Student: What is the starting design, and how does it sit on the target?

The target, a sulfate transporter/anti-sigma-factor antagonist STAS protein from Bacillota, or one domain of it: MLNIKTERQKGKISFSLSGQFDMGTADILEDAVENEDLTGVQSIAFVLSKLEFIDSTGIGELIKYYRKFAGQGITMELINENPEIEEVLELIGVREIMAEN

The starting antibody Fv: VH: DVQLQESGPSLVKPSQTLSLTCSVTGDSISRKLWSWIRKFPGNRLEYMGYVYYDGRTYYNPSLKSRISITRDTSKNQYYLDLNSVTTEDTATYYCANGGLQYWGQGTLVTVSA VL: DIVLTQSPATLSVTPGNSVSLSCRASQSVLILLHWYQQKSHESPRLLIKAADTRASGIPSRFSGSGSGTDFTLSINSVETEDFGMYFCQQMASPPLTFGGGTKLEIK

Tutor: It has no reliably predicted position on the target. Every structure and binding outcome here is a computational judgment, with nothing measured. HC and LC mark the antibody's heavy and light chains, each numbered sequentially, and each trial is compared with the incumbent, the best design so far.

Student: Is LC Ala50Asn likely to hurt the interaction?

Tutor: Yes, it likely does. The swap puts a polar amide into CDR-L2, but neither version docks convincingly, so contacts cannot explain the loss. The starting design stays the incumbent.

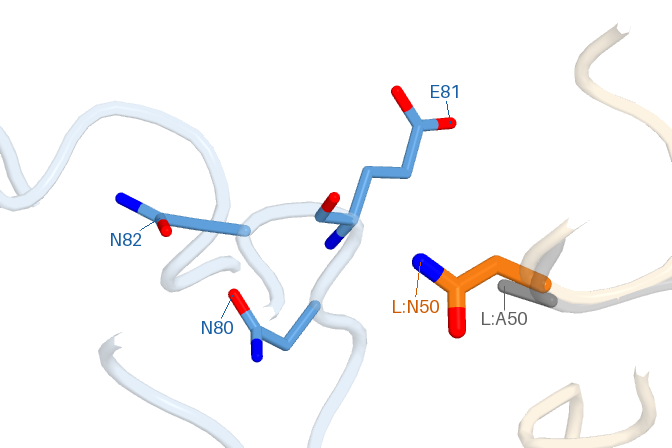
LC Ala50Asn near target Asn80, Glu81 and Asn82, with the old binder laid onto the new pose, the old side chain gray, the new one orange and target residues blue. The close-ups each come from a single predicted structure, whose polar contacts are dashed; some don't hold up in repeat predictions, and the text doesn't count them.

Student: Evaluate HC Tyr52Lys + LC Ala50Leu: better binder, worse or equivalent?

Tutor: Worse, by prediction. CDR-H2 trades an aromatic ring for a flexible positive charge, while CDR-L2 gains hydrophobic bulk. The placement stays uncertain, and neither swap can be blamed individually.

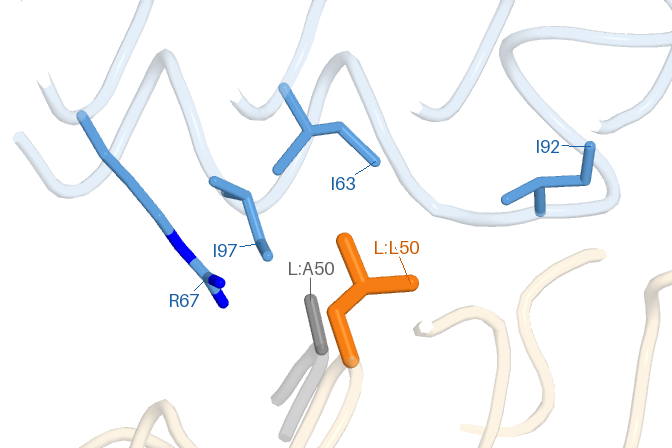
LC Ala50Leu with target Ile63, Arg67, Ile92 and Ile97.

Student: Is LC Ala50Ser an upgrade or a downgrade?

Tutor: A predicted downgrade. Even adding just a hydroxyl fails to help, though without a dependable structure the reason is unclear. Alanine stays.

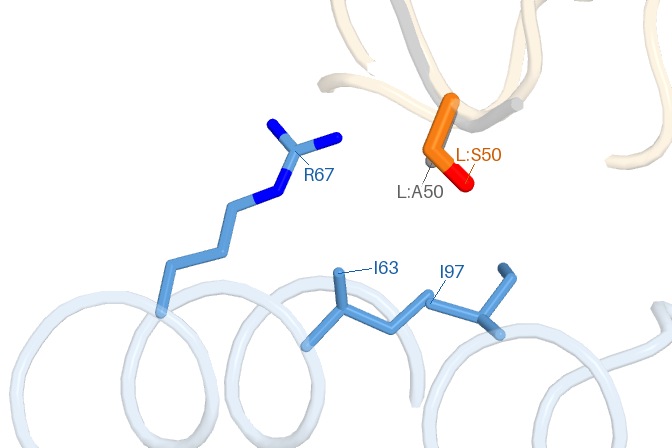
LC Ala50Ser with target Ile63, Arg67 and Ile97.

Student: Would LC Leu32Ala + LC Ser56Asn weaken binding?

Tutor: Yes, it is expected to. The pair trims a hydrophobic side chain in CDR-L1 and enlarges a polar one in CDR-L2, and the antibody still finds no definite site.

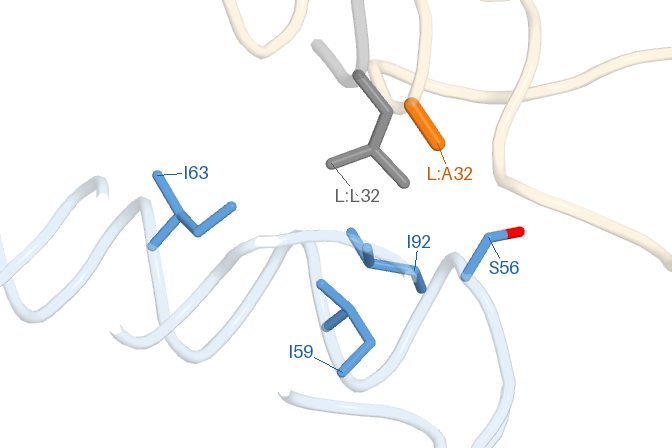
LC Leu32Ala with target Ser56, Ile59, Ile63 and Ile92.

Student: How does LC Ser56Gly compare with the incumbent?

Tutor: It is modelled as a worse binder. Glycine removes the side chain and can loosen a loop, but there are no trustworthy contacts to show whether that matters.

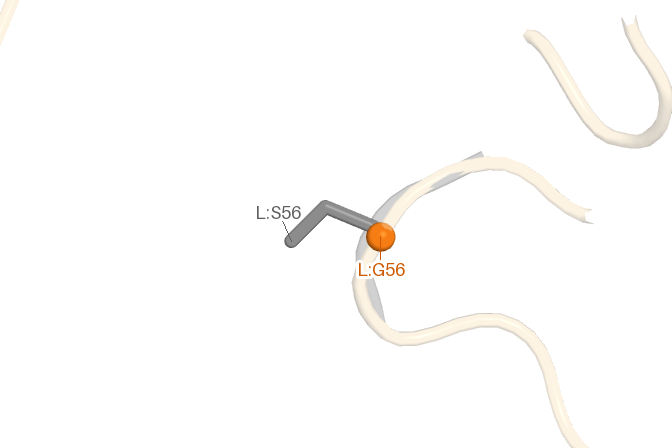
LC Ser56Gly, with the old binder laid onto the new pose and no target residue close enough to draw.

Student: Is HC Tyr50Gln + LC Leu32Gln a step up or down?

Tutor: A predicted step down. Amides replace a CDR-H2 ring and the CDR-L1 leucine. Losing nonpolar surface could be costly, but that is a guess while the docking remains unresolved.

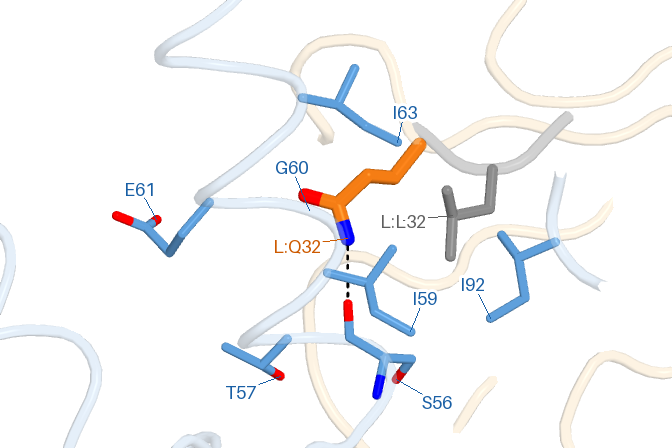
LC Leu32Gln with target Ser56, Ile59, Ile63 and Ile92 among its neighbors.

Student: Is HC Tyr50Phe + LC Ala51Pro likely to do harm?

Tutor: Yes, the predicted binding suffers. The first swap removes a hydroxyl, and the second constrains the CDR-L2 backbone. No clear binding mode emerges to separate their effects.

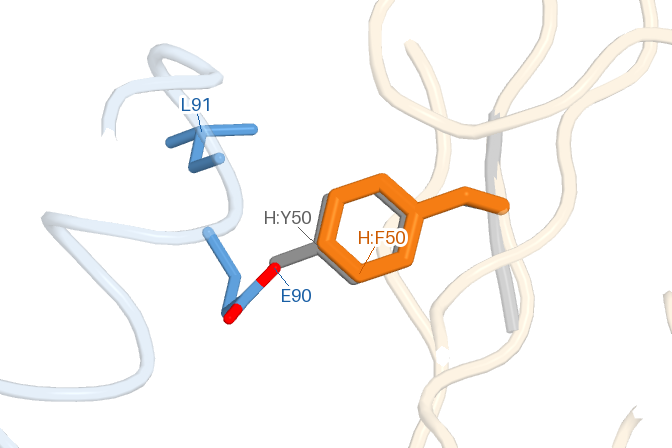
HC Tyr50Phe with target Glu90 and Leu91, the old binder laid onto the new pose.

Student: Evaluate HC Asn97Asp + LC Leu32Glu.

Tutor: A worse binder, as computed. CDR-H3 and CDR-L1 both gain negative charge. The target is rich in glutamate, so repulsion is plausible, but the position is too uncertain to confirm it.

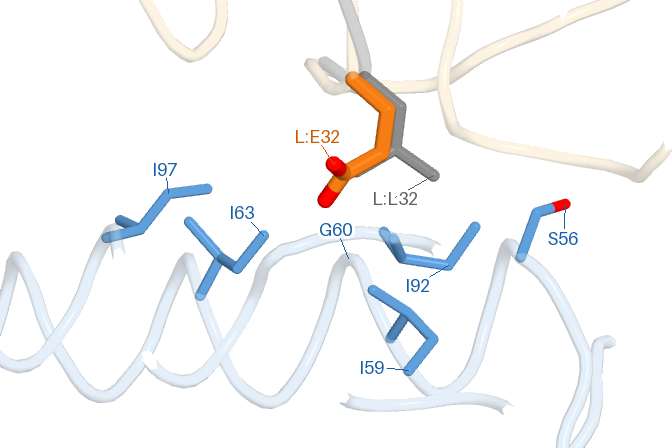
LC Leu32Glu with target Ser56, Ile59, Ile63 and Ile92 among its neighbors.

Student: Is LC Leu32Asn an upgrade or a downgrade?

Tutor: A predicted downgrade, again without a settled placement. This isolates the position: an amide of similar size does worse than leucine, suggesting that hydrophobic character matters. The starting design remains the incumbent.

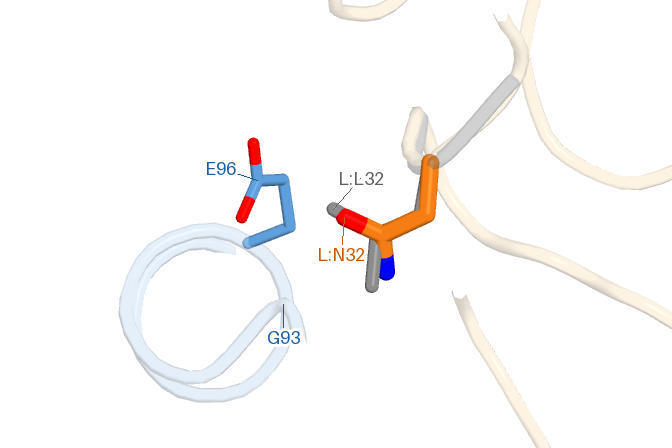
LC Leu32Asn with target Gly93 and Glu96, the old binder laid onto the new pose.

Student: Is HC Tyr53Met likely to hurt the interaction?

Tutor: No, it is predicted to help. The antibody now takes a definite position, with this CDR-H2 methionine resting against target Pro83. A flexible, nonpolar side chain may fit the proline ring more easily than tyrosine, although the earlier uncertainty prevents a direct comparison. This becomes the incumbent.

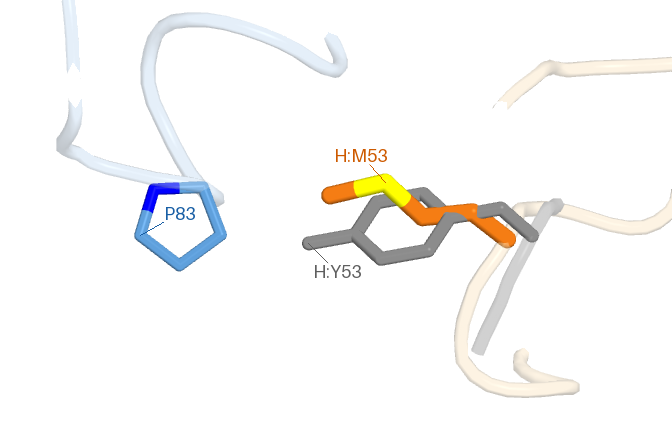
HC Tyr53Met with target Pro83.

Student: Evaluate HC Tyr52Phe: better, worse or equivalent?

Tutor: Far worse, by prediction. In the incumbent, this tyrosine lies against target Glu87 and hydrogen-bonds to its backbone. With phenylalanine, the docking becomes uncertain again. Only the hydroxyl is removed, so it probably helps anchor CDR-H2 to this helix. Tyrosine stays.

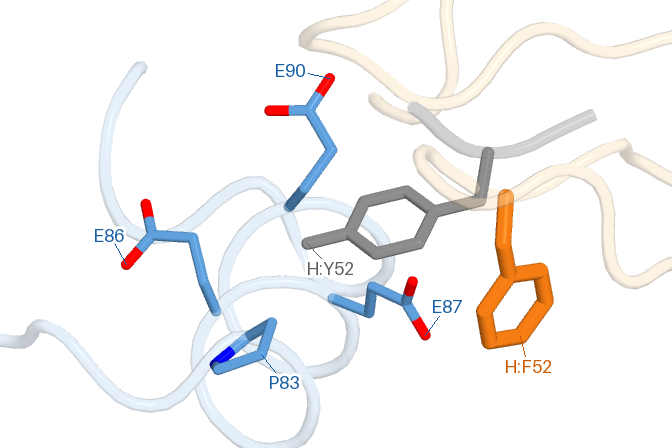
HC Tyr52Phe with target Pro83, Glu86, Glu87 and Glu90.

Student: Is HC Lys32Arg + LC Leu32Ser a step up or down?

Tutor: A large predicted step down. HC Lys32, in CDR-H1, lies against target Glu90, and LC Leu32 against target Ser56 and Ile59. The variant has no dependable placement. Arginine keeps the charge, whereas serine gives up hydrophobic packing, so I suspect the serine, in line with the earlier leucine replacements. The pair cannot prove that, and both swaps are dropped.

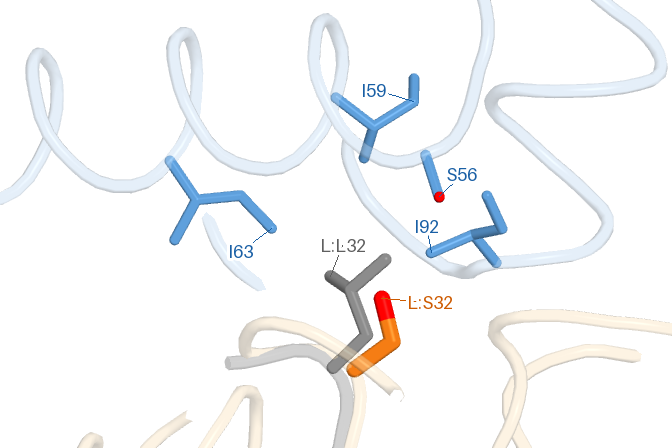
LC Leu32Ser with target Ser56, Ile59, Ile63 and Ile92, the variant laid onto the earlier design's pose.

Student: Would HC Gln101Ser + LC Asp52Glu weaken binding?

Tutor: No, the pair is predicted to help greatly. In CDR-H3, the glutamine lies against target Glu96 and hydrogen-bonds to target Glu100; the shorter serine hydrogen-bonds to Glu96 instead. In CDR-L2, glutamate keeps aspartate's salt bridge to target Arg67 and also nestles against that residue, probably thanks to its extra methylene.

Elsewhere, LC Leu32 now reaches target Ile92, while framework residue LC Lys49 gains a hydrogen bond to the Glu96 backbone and a salt bridge to Glu100. The interface seems to seat more closely, though neither swap can take sole credit. Both enter the incumbent.

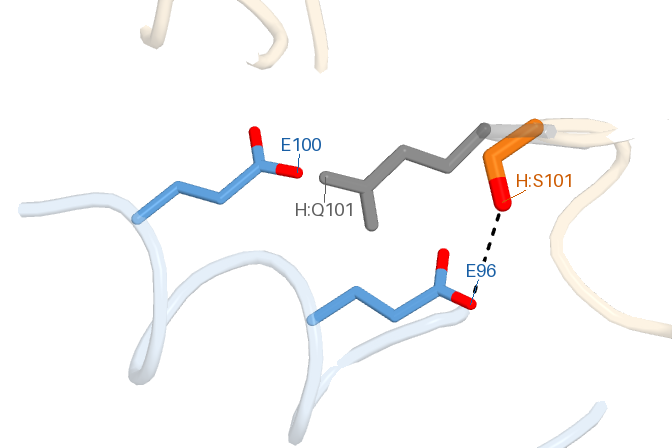
HC Gln101Ser with target Glu96 and Glu100.

Student: How does LC Met91Ala compare?

Tutor: It is modelled as a better binder and is carried forward. This CDR-L3 position touches target Ile92 with either side chain. Meanwhile, HC Arg56 loses its hydrogen bond to the target's Pro83 backbone, and LC Lys49 loses its bond to the Glu96 backbone. The contacts therefore do not explain the gain; perhaps the smaller residue relieves crowding.

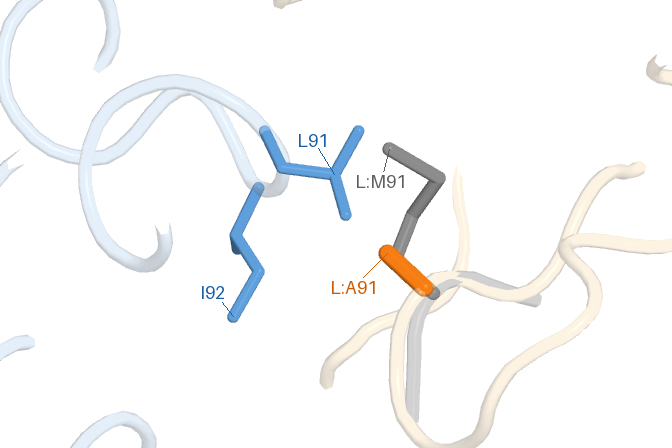
LC Met91Ala with target Leu91 and Ile92.

Student: Is HC Lys32Glu an upgrade or a downgrade?

Tutor: A large predicted downgrade. Both side chains only graze target Glu90, and HC Tyr52 even gains hydrogen bonds to the backbones of target Pro83 and Glu87. The likely cause is charge: an acid replaces a base beside an acidic helix, and repulsion needs no close contact. Lysine stays.

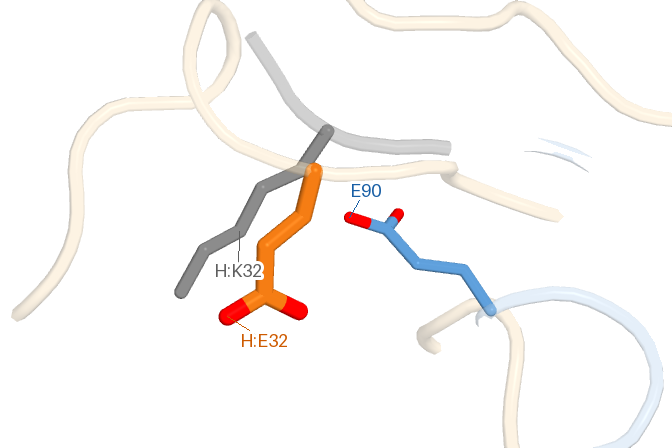
HC Lys32Glu with target Glu90.

Student: Is LC Arg54Val + LC Pro94Leu likely to hurt?

Tutor: No, it should help, according to the prediction. The CDR-L2 arginine only brushes target Glu100, and valine makes no lasting contact. In CDR-L3, proline has no steady partner, whereas leucine settles against target Leu91. HC Tyr52 also gains a hydrogen bond to the target's Pro83 backbone. The added hydrophobic contact is a plausible explanation, but the swaps are not tested separately. Both are kept.

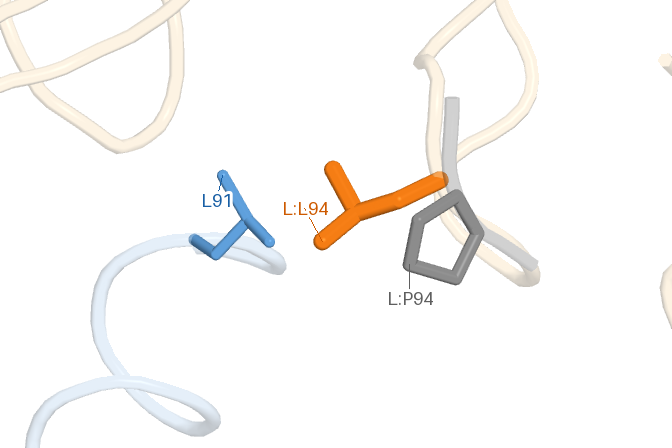
LC Pro94Leu with target Leu91.

Student: Which design comes out best overall?

Tutor: This last incumbent, carrying HC Tyr53Met + HC Gln101Ser + LC Asp52Glu + LC Arg54Val + LC Met91Ala + LC Pro94Leu. It has a confidently modelled interface and is predicted to bind far better than the start.

Its sequence: VH: DVQLQESGPSLVKPSQTLSLTCSVTGDSISRKLWSWIRKFPGNRLEYMGYVYMDGRTYYNPSLKSRISITRDTSKNQYYLDLNSVTTEDTATYYCANGGLSYWGQGTLVTVSA VL: DIVLTQSPATLSVTPGNSVSLSCRASQSVLILLHWYQQKSHESPRLLIKAAETVASGIPSRFSGSGSGTDFTLSINSVETEDFGMYFCQQAASLPLTFGGGTKLEIK

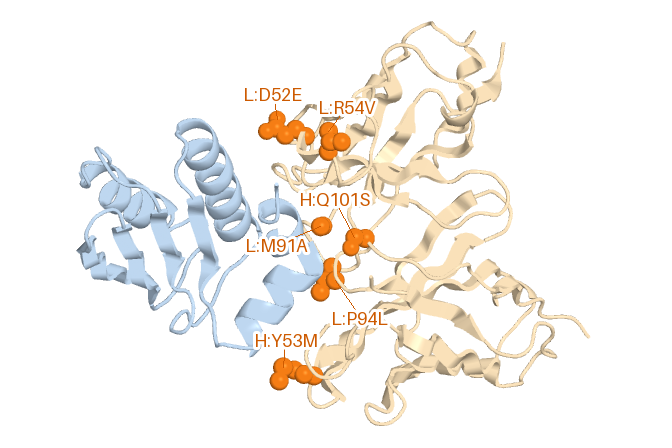
The whole final complex, with the target pale blue, the binder pale orange and side chains that differ from the start as orange spheres.

Student: What does this target want from a binder?

Tutor: The predictions favor nonpolar cover for its hydrophobic helical patch. Target Leu91 meets HC Leu33, HC Tyr50, LC Leu94 and LC Leu96. Target Ile92 meets LC Leu32 and the small LC Ala91, with LC His34 hydrogen-bonding to its backbone. LC Leu30, Ile31 and Leu32 cover the helix bearing target Ser56, Thr57, Ile59 and Ile63.

Around that patch, they favor hydrogen-bond donors and complementary charges. Target Glu87 takes a hydrogen bond from HC Tyr50 and a salt bridge from HC Arg56, while HC Tyr52 lies against it and bonds to the target's Pro83 backbone. Target Glu90 sits beside HC Lys32 and bonds to the backbones of HC Leu33 and Gly99. Target Glu96 suits the short polar HC Asn97 and Ser101. Target Arg67 pairs with the acidic LC Glu52, supported by LC Thr53 and the LC Ala50 backbone. HC Met53 helps when introduced, though its Pro83 contact is not evident in the final model.

Above all, the predictions argue against removing the HC Tyr52 hydroxyl or putting an acid at HC position 32. More tentatively, they discourage small or polar replacements for LC Leu32 and anything larger than alanine at LC position 50.